# Tuning an antibody Fv against the FAD assembly factor SdhE

Target, bacterial SdhE: MDIHNKARIHWACRRGMRELDISIMPFFEHEYDSLSDEEKRIFVRLLQSDDPDLFNWLMNHGKPADAELEQMVRLIQTRNRERGPVAI

Starting Fv: VH: QVQLVQSGAEVKKPGSSVKVSCKASGGFSSRSAISWVRQAPGQGLEWMGWILPKDGKTNYAQKFQGRVIITADESSNTAYMELNSLKSEDTAVYYCAKSYYHYDVGGELKVSNRFDIWGQGTMVTVSS VL: DIVLTQTPLSLPVSLGDQASISCRSSQSVLDEDGNTYLHWYLQKPGQSPKLLIYKVLNRASGVPDRFSGSGSGTDFTLKISRVEAEDLGVYFCSQVNSGGTGTFGAGTKLELK

The predicted pose of the binder on its target:
């Protein structure tokens, strides 16, 4: 898992579902560089989830069974809420 | 929600071909895969292959390589499975099923084969 | 190809029993992306299969919490804490390997004694 190849991680953030794209991509663009290496590994692992799981978790329709993924989902939600709505 | 609706039952002679359709009633999502799975009478489930409808990439089980062709038509939201050179052993219910895929950070395709949604099945009977 | 071996092939129960079904793979089903692509389905008579558990331990939408999955590496288990009549049918495990090739176990029939 290469946490330093931001071009490939950026590409993996593009899910083609509006609800995911307005949540995951802004988090990557604004917050990824500030994450620890371990947090970066967890974020990259979260991207390996299926789209309906990501959607449900980010919309609070359930949570990951994996505690690290749950914490990452909460971090994404927290950082996105603190940064504010997507401009466009 | 999304439903998969398959074409009706077929009776075929040995040596012929069958083409089963599977229509996705909400269209194909960007990260979905359609698999075909069959079940002979009284038997278990057998995965045949998948297609990624948005880009046309396919993968077939080795047993069916050379006999199966899986296609998709995005404009009609329909996937197809064609099985050629039919034998009596091909008598089965054929299901389409929807799953998901992603690309990992190394760019490698991963298809989950978690089948959230199944078609109703299509009985194909091969008899002389 | 990864062979999935289910045991038992037939599991007679009384309603209210606990039930446990095993699926053993011929090699590890842990993928390099960190996922374990091992899933469980129920097929009731005359119906299409229905997803119960995906990626070892995740319940599919609408699946009651009496169903749970566990395991790692090559040994996986589906448990039903209290069997109900609607749970009767054939249970299949499945996997997909890193090359995108799937297989199913032979099935376990859960039936009344």
């Amino acid at each position: 898992m290469d946490i330093h190849n931001k071009a490939r991680i950026h590409w993996a953030c593009r899910r083609g579902m509006r609800e995911l794209d307005i949540s995951i991509m802004p988090f990557f663009e604004h917050e990824y560089d500030s994450l620890s290496d371990e947090e970066k590994r967890i974020f990259v692992r979260l991207l390996q989830s299926d789209d309906p799981d990501l959607f449900n978790w980010l919309m609070n329709h359930g949570k990951p069974a994996d505690a690290e993924l749950e914490q990452m989902v909460r971090l994404i939600q927290t950082r996105n809420r603190e940064r504010g709505p997507v401009a466009i | 929600q999304v439903q998969l609706v398959q074409s009706g039952a077929e009776v075929k002679k040995p040596g012929s071909s069958v083409k089963v359709s599977c229509k996705a009633s909400g269209g194909f999502s960007s990260r979905s895969a359609i698999s075909w799975v069959r079940q002979a009478p009284g038997q278990g489930l057998e995965w045949m292959g998948w297609i990624l409808p948005k880009d046309g990439k396919t993968n077939y089980a080795q047993k069916f390589q050379g006999r199966v062709i899986i296609t998709a038509d995005e404009s009609s939201n329909t996937a197809y499975m064609e099985l050629n050179s039919l034998k009596s052993e091909d008598t089965a219910v054929y299901y389409c099923a929807k799953s998901y895929y992603h690309y990992d950070v190394g760019g490698e395709l991963k298809v989950s084969n978690r089948f959230d949604i199944w078609g109703q099945g299509t009985m194909v009977t091969v008899s002389s | 190809d990864i062979v999935l071996t289910q045991t038992p092939l037939s599991l007679p129960v009384s309603l209210g029993d606990q039930a446990s079904i095993s699926c053993r793979s011929s090699q590890s089903v842990l993928d390099e992306d960190g996922n374990t692509y091992l899933h469980w389905y129920l097929q009731k008579p005359g119906q299409s299969p229905k997803l119960l558990i995906y990626k070892v331990l995740n319940r599919a939408s609408g699946v009651p919490d009496r169903f749970s999955g566990s395991g790692s590496g090559t040994d996986f288990t589906l448990k039903i804490s209290r069997v109900e009549a609607e749970d009767l049918g054939v249970y299949f495990c499945s996997q997909v390997n890193s090359g995108g090739t799937g297989t199913f176990g032979a099935g376990t029939k859960l039936e009344l004694k």

The site spanned a helix bearing Arg8 and Trp11, the Arg14–Gly16 loop, helical Val44 and Gln48, and an acidic patch of Asp50, Asp51 and Asp53. Antibody residues are labelled heavy-chain or light-chain, and unlabelled residues belong to SdhE. Numbering is sequential along each chain. All structures and outcomes here were computed, not measured.

## Design 1

Heavy-chain p.Arg31Asp, p.Tyr103Leu and p.Gly106Tyr replaced residues that, respectively, hydrogen-bonded to the Arg14 backbone, rested against Trp11 and made a backbone hydrogen bond to Arg8. With these in place, predicted binding was weaker than for the start, which remained the working design.

Both bonds disappeared, as did one from heavy-chain His102 to Gln48, and the leucine only grazed Ala12. The aspartate sat near Asp51, probably adding repulsion.

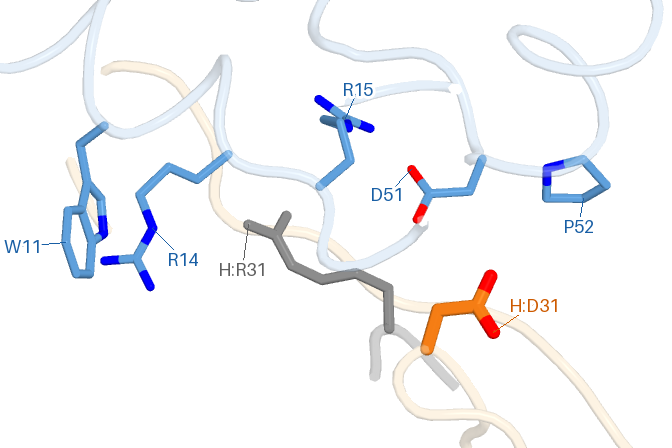
Heavy-chain p.Arg31Asp near Arg14, Arg15 and Asp51, with the old side chain gray, the new one orange and target residues blue. The close-ups each come from a single predicted structure, whose polar contacts are dashed; only those that persist from model to model count as bonds in the text.

## Design 2

Heavy-chain p.Tyr103Ser altered the Trp11 contact, light-chain p.Tyr54Glu a hydrogen-bond partner of Asp53, and light-chain p.Lys55Asp a lysine skirting the acidic patch. Together, they appeared to strongly disfavor predicted binding and were dropped.

No reliable binding arrangement emerged. Adding carboxylates beside an acidic surface while removing aromatic packing was a plausible cause.

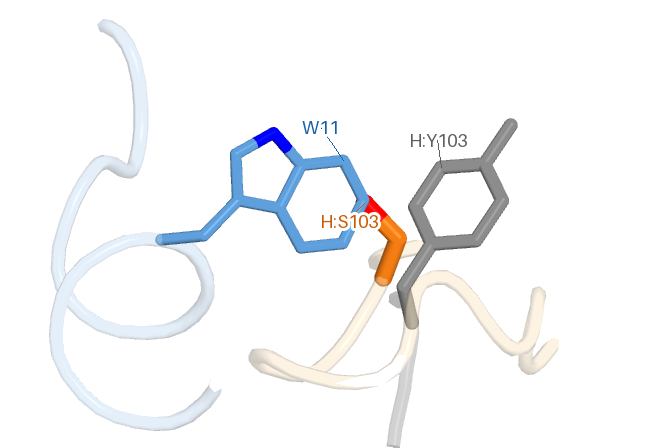
Heavy-chain p.Tyr103Ser beside Trp11, overlaid on the earlier design's pose.

## Design 3

Heavy-chain p.Gly106Tyr, at the Arg8 contact, accompanied light-chain p.Asp33Phe and p.Asn35Val. The aspartate had leaned on Gln48, and the asparagine had hydrogen-bonded to its backbone. The prediction was an improvement, making this the working design.

The tyrosine hydrogen-bonded to the Asp2 backbone, the phenylalanine covered Met1, Val44 and Gln48, and the valine met Gln48. Heavy-chain Ser112 and light-chain Lys55 also engaged Asp50. Broader nonpolar packing may have helped outweigh lost bonds to the Gln48 backbone.

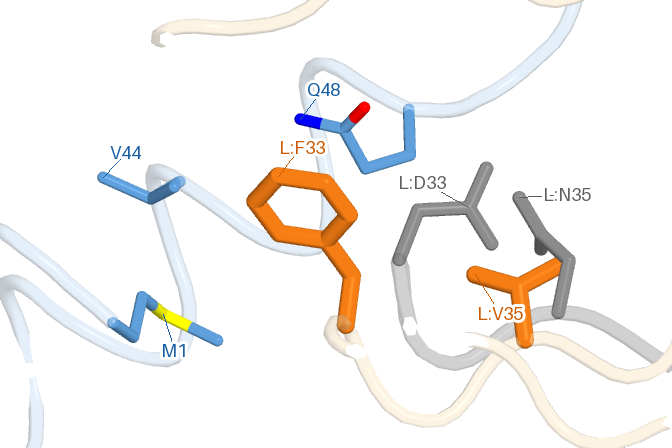
Light-chain p.Asp33Phe and p.Asn35Val with Met1, Val44 and Gln48.

## Design 4

Heavy-chain p.His102Gln and p.Ser112Lys, plus light-chain p.Tyr54Asn, replaced hydrogen-bond partners of Gln48, Asp50 and Asp53, respectively. My reading of the prediction was that they greatly weakened binding, so the working design stood.

The Fv could not be placed confidently. Although lysine complements aspartate in charge, it may have been too long here, and asparagine too short to reach Asp53.

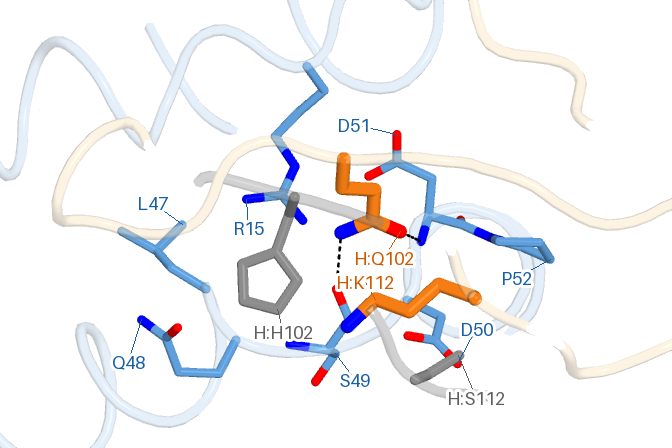
Heavy-chain p.His102Gln and p.Ser112Lys around Gln48 and Asp50.

## Design 5

Heavy-chain p.Arg31Asn changed a residue touching Arg14, Arg15 and Asp51, while heavy-chain p.Arg114Tyr changed one salt-bridged to Asp50 and Asp53. This Fv was expected to bind far less avidly than the working design and was discarded.

The modelled complex was too uncertain to read contacts from, but losing the positive charge facing those aspartates was a likely contributor.

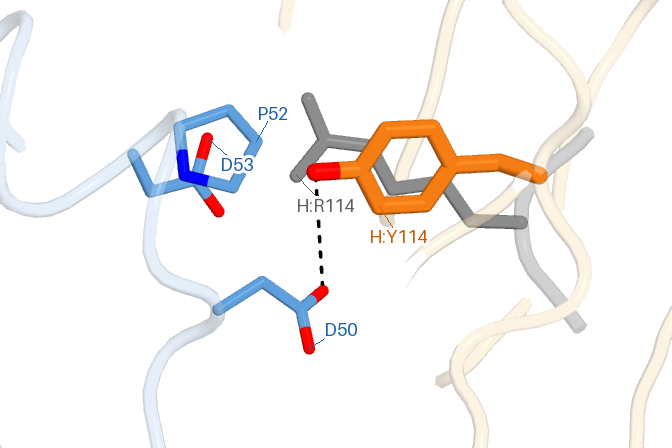
Heavy-chain p.Arg114Tyr with Asp50, Pro52 and Asp53.

## Design 6

Heavy-chain p.Tyr103Phe and p.Val105Ile replaced a tyrosine brushing Trp11 and Ala12 and a valine nestled against Ile9 and Val44. According to the prediction, this variant bound better, and it became the working design.

The phenylalanine settled against Trp11, while the isoleucine kept the valine's partners. Both substitutions increased hydrophobicity, which presumably suited this nonpolar surface.

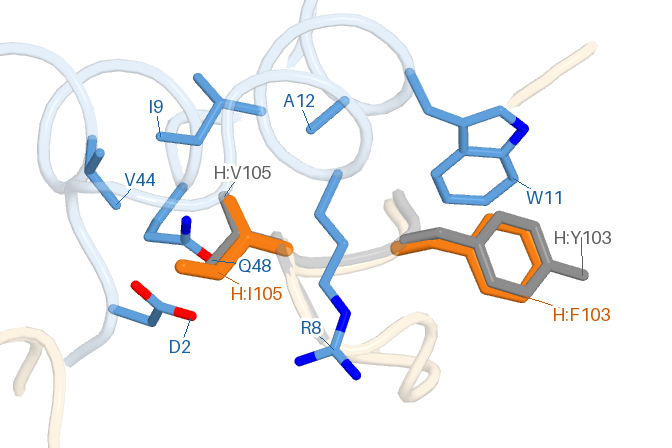
Heavy-chain p.Val105Ile and p.Tyr103Phe among Ile9, Trp11 and Val44.

## Design 7

Heavy-chain p.Tyr106Phe altered the residue bonded to the Asp2 backbone, and light-chain p.Leu57Gly one that skimmed Ala65. With both in place, computed binding was weaker than for the working design, so neither was kept.

The phenylalanine only brushed Asp2 and Arg8. Losing the hydroxyl's hydrogen bond probably mattered, even though light-chain Asn58 gained one to the Ala65 backbone.

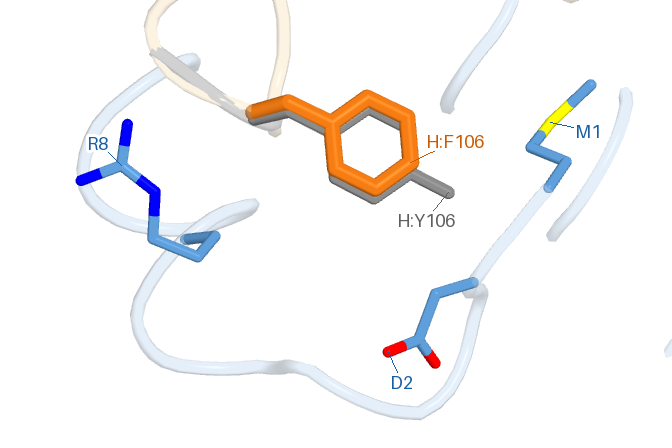
Heavy-chain p.Tyr106Phe near Met1, Asp2 and Arg8.

## Design 8

Heavy-chain p.Tyr106Glu changed the Asp2 contact, while heavy-chain p.Arg114Asn and light-chain p.Lys55Leu replaced salt-bridge partners of Asp50, the arginine also pairing with Asp53. As a set, they appeared to disfavor modelled binding heavily and were dropped.

No dependable complex was obtained. Stripping positive charge from opposite the acidic patch was a reasonable explanation.

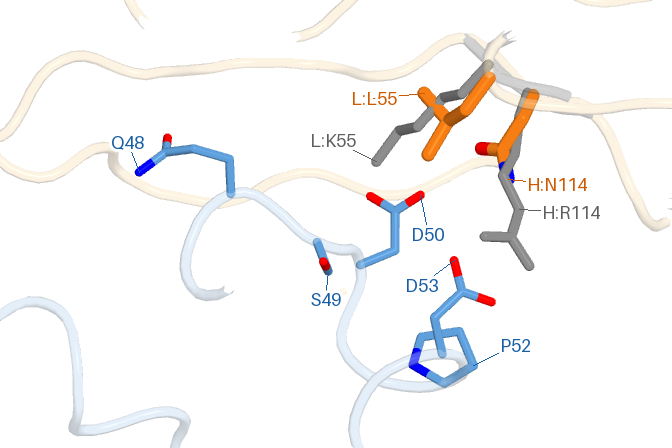
Light-chain p.Lys55Leu and heavy-chain p.Arg114Asn near Asp50 and Asp53, overlaid on the earlier design's pose.

## Design 9

Heavy-chain p.Tyr106Phe and p.Ser112Tyr came with light-chain p.Tyr54His. The old residues had, respectively, bonded to Asp2, lightly touched Asp50 and bonded to Asp53. The computed result was a large regression, leaving the working design unchanged.

The binding geometry was uncertain. Beyond the missing hydroxyl near Asp2, crowding at Asp50 or a poorer fit at Asp53 could have contributed.

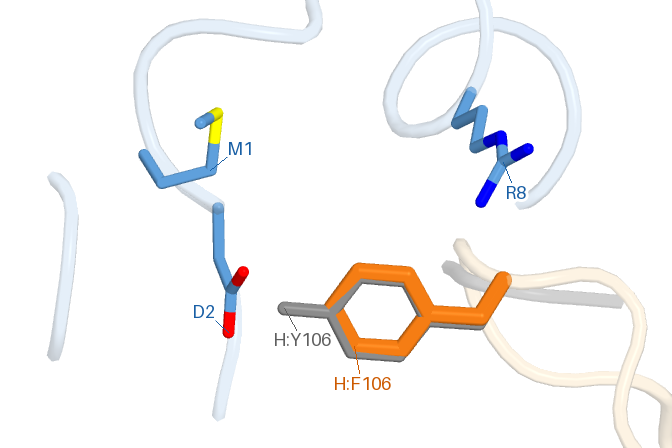
Heavy-chain p.Tyr106Phe alongside Met1, Asp2 and Arg8.

## Design 10

Heavy-chain p.Arg31Leu and p.Tyr106Ser replaced residues bonded to the Arg14 and Asp2 backbones, and light-chain p.Leu57Phe one grazing Ala65. Judging from the model, they weakened binding considerably, and none was retained.

The new leucine lay against Arg15 and Gly16, but both backbone bonds vanished and the new phenylalanine found no stable partner. Light-chain Phe33 also left Val44. These losses probably added up.

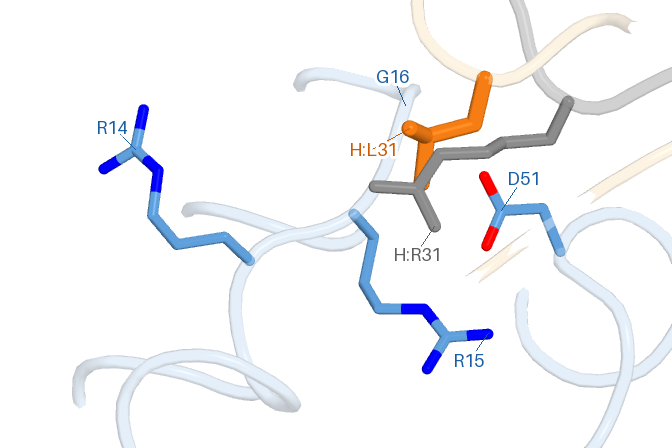
Heavy-chain p.Arg31Leu with Arg14, Arg15, Gly16 and Asp51.

## Design 11

Heavy-chain p.Ile105Phe changed the residue against Ile9 and Val44, and heavy-chain p.Tyr106Phe the partner of Asp2. The resulting Fv was expected to bind much less avidly, so the working design stayed.

Heavy-chain Phe105 reached further, to Arg8, Ala12 and Gln48, yet the Asp2 bond disappeared and light-chain Phe33 lost Val44. The larger side chain may have crowded its neighbours, offsetting its extra contacts.

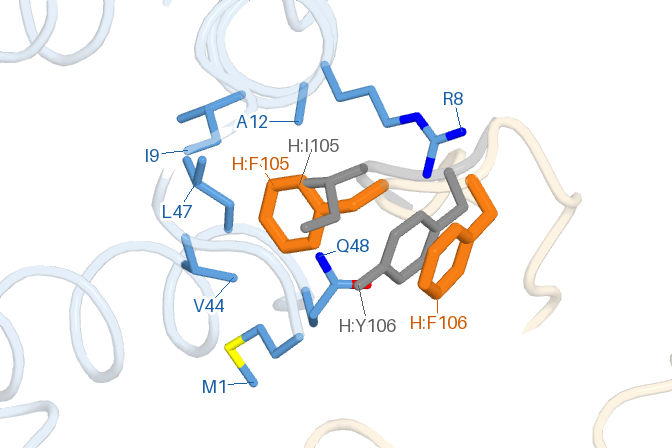
Heavy-chain p.Ile105Phe and p.Tyr106Phe among Arg8, Ile9, Val44 and Gln48.

## Design 12

Heavy-chain p.Arg114Lys exchanged the cation bridging Asp50 and Asp53, while heavy-chain p.Leu52Val and light-chain p.Gly100Ser changed positions without persistent target contact. The prediction had this variant binding better, and it became the working design.

Lysine preserved both salt bridges. Light-chain Val35 gained Arg45 and light-chain Asn58 bonded to Ala65, although light-chain Lys55 lost its salt bridge and heavy-chain Tyr106 its Asp2 packing. These mixed shifts did not clearly explain the gain.

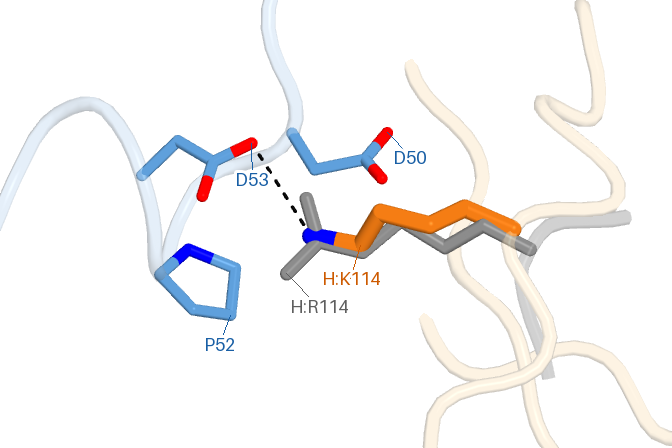
Heavy-chain p.Arg114Lys with Asp50, Pro52 and Asp53.

## Design 13

Heavy-chain p.Phe103Tyr returned a hydroxyl to the ring against Trp11, while light-chain p.Val29Leu and p.Asp31Asn changed residues lacking stable target contacts. With these in place, predicted binding was about the same, and the working design was kept.

The tyrosine only skimmed Trp11 and Ala12, and the others stayed unengaged, suggesting that close Trp11 packing was dispensable here.

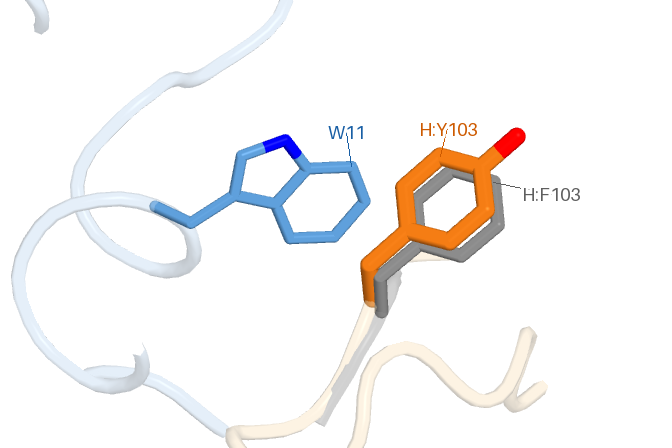
Heavy-chain p.Phe103Tyr beside Trp11.

## Design 14

Heavy-chain p.Glu108Arg and p.Asp116Ser replaced acids with no lasting target contact, and light-chain p.Leu57Ser a leucine by then resting on Ala65. Collectively, they appeared to favor computed binding and entered the working design.

Neither heavy-chain position engaged SdhE, and the Ala65 contact loosened. Heavy-chain Ser30 and light-chain Lys55 gained bonds to the Gly16 and Gln48 backbones, respectively, while heavy-chain Phe103 lost its Trp11 packing. A more positive Fv may have suited the acidic patch, though direct contacts could not establish that.

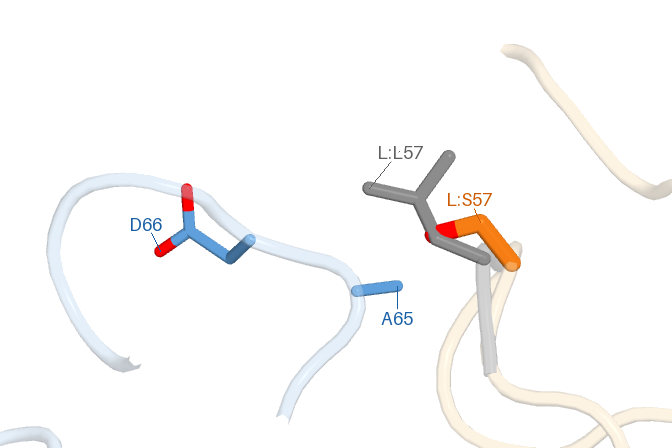
Light-chain p.Leu57Ser near Ala65 and Asp66.

## Design 15

Light-chain p.Phe33Ile and p.Tyr37Lys replaced the ring covering Met1, Val44 and Gln48 and a tyrosine bonded to the Gln48 backbone. The prediction was a steep regression from the working design, and both were discarded.

No trustworthy pose emerged, perhaps because removing both aromatics undid the packing around Gln48.

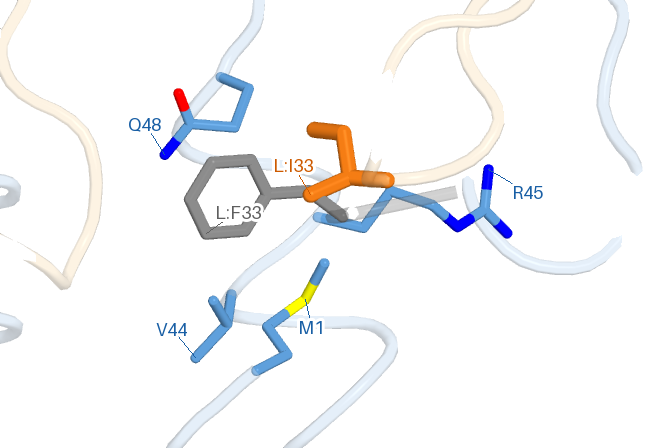
Light-chain p.Phe33Ile with Met1, Val44, Arg45 and Gln48.

## What SdhE wants from a binder

Design 14 was best overall, with predicted binding far better than the start. It carried the substitutions from designs 3, 6, 12 and 14.

Final Fv: VH: QVQLVQSGAEVKKPGSSVKVSCKASGGFSSRSAISWVRQAPGQGLEWMGWIVPKDGKTNYAQKFQGRVIITADESSNTAYMELNSLKSEDTAVYYCAKSYYHFDIYGRLKVSNKFSIWGQGTMVTVSS VL: DIVLTQTPLSLPVSLGDQASISCRSSQSVLDEFGVTYLHWYLQKPGQSPKLLIYKVSNRASGVPDRFSGSGSGTDFTLKISRVEAEDLGVYFCSQVNSGSTGTFGAGTKLELK

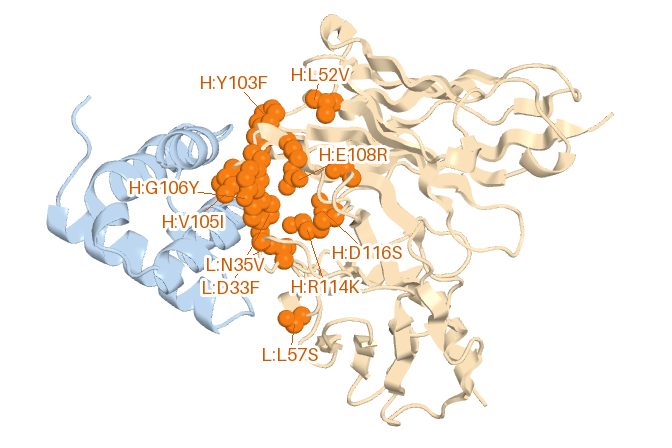
The final complex, with SdhE pale blue, the Fv pale orange and side chains differing from the start as orange spheres.

Because substitutions always came in groups, individual preferences remain inferences. At Asp50 and Asp53, the predictions favored a cation at heavy-chain position 114, supported by the hydroxyls of heavy-chain Ser112 and light-chain Tyr54. Around Ile9, Val44 and Gln48, they favored nonpolar heavy-chain Ile105, light-chain Phe33 and light-chain Val35. Heavy-chain His102, light-chain Tyr37 and light-chain Lys55 hydrogen-bonded to Gln48, and heavy-chain Tyr106 to the Asp2 backbone. Heavy-chain Ser30 and heavy-chain Arg31 held the Arg15–Gly16 loop, while heavy-chain Tyr100, never varied, covered Asp50 and Pro52.

The predictions disfavored combinations that put acids beside the acidic patch, neutralized heavy-chain position 114, placed bulky residues at heavy-chain positions 105 or 112, or replaced the hydrogen-bonding tyrosines.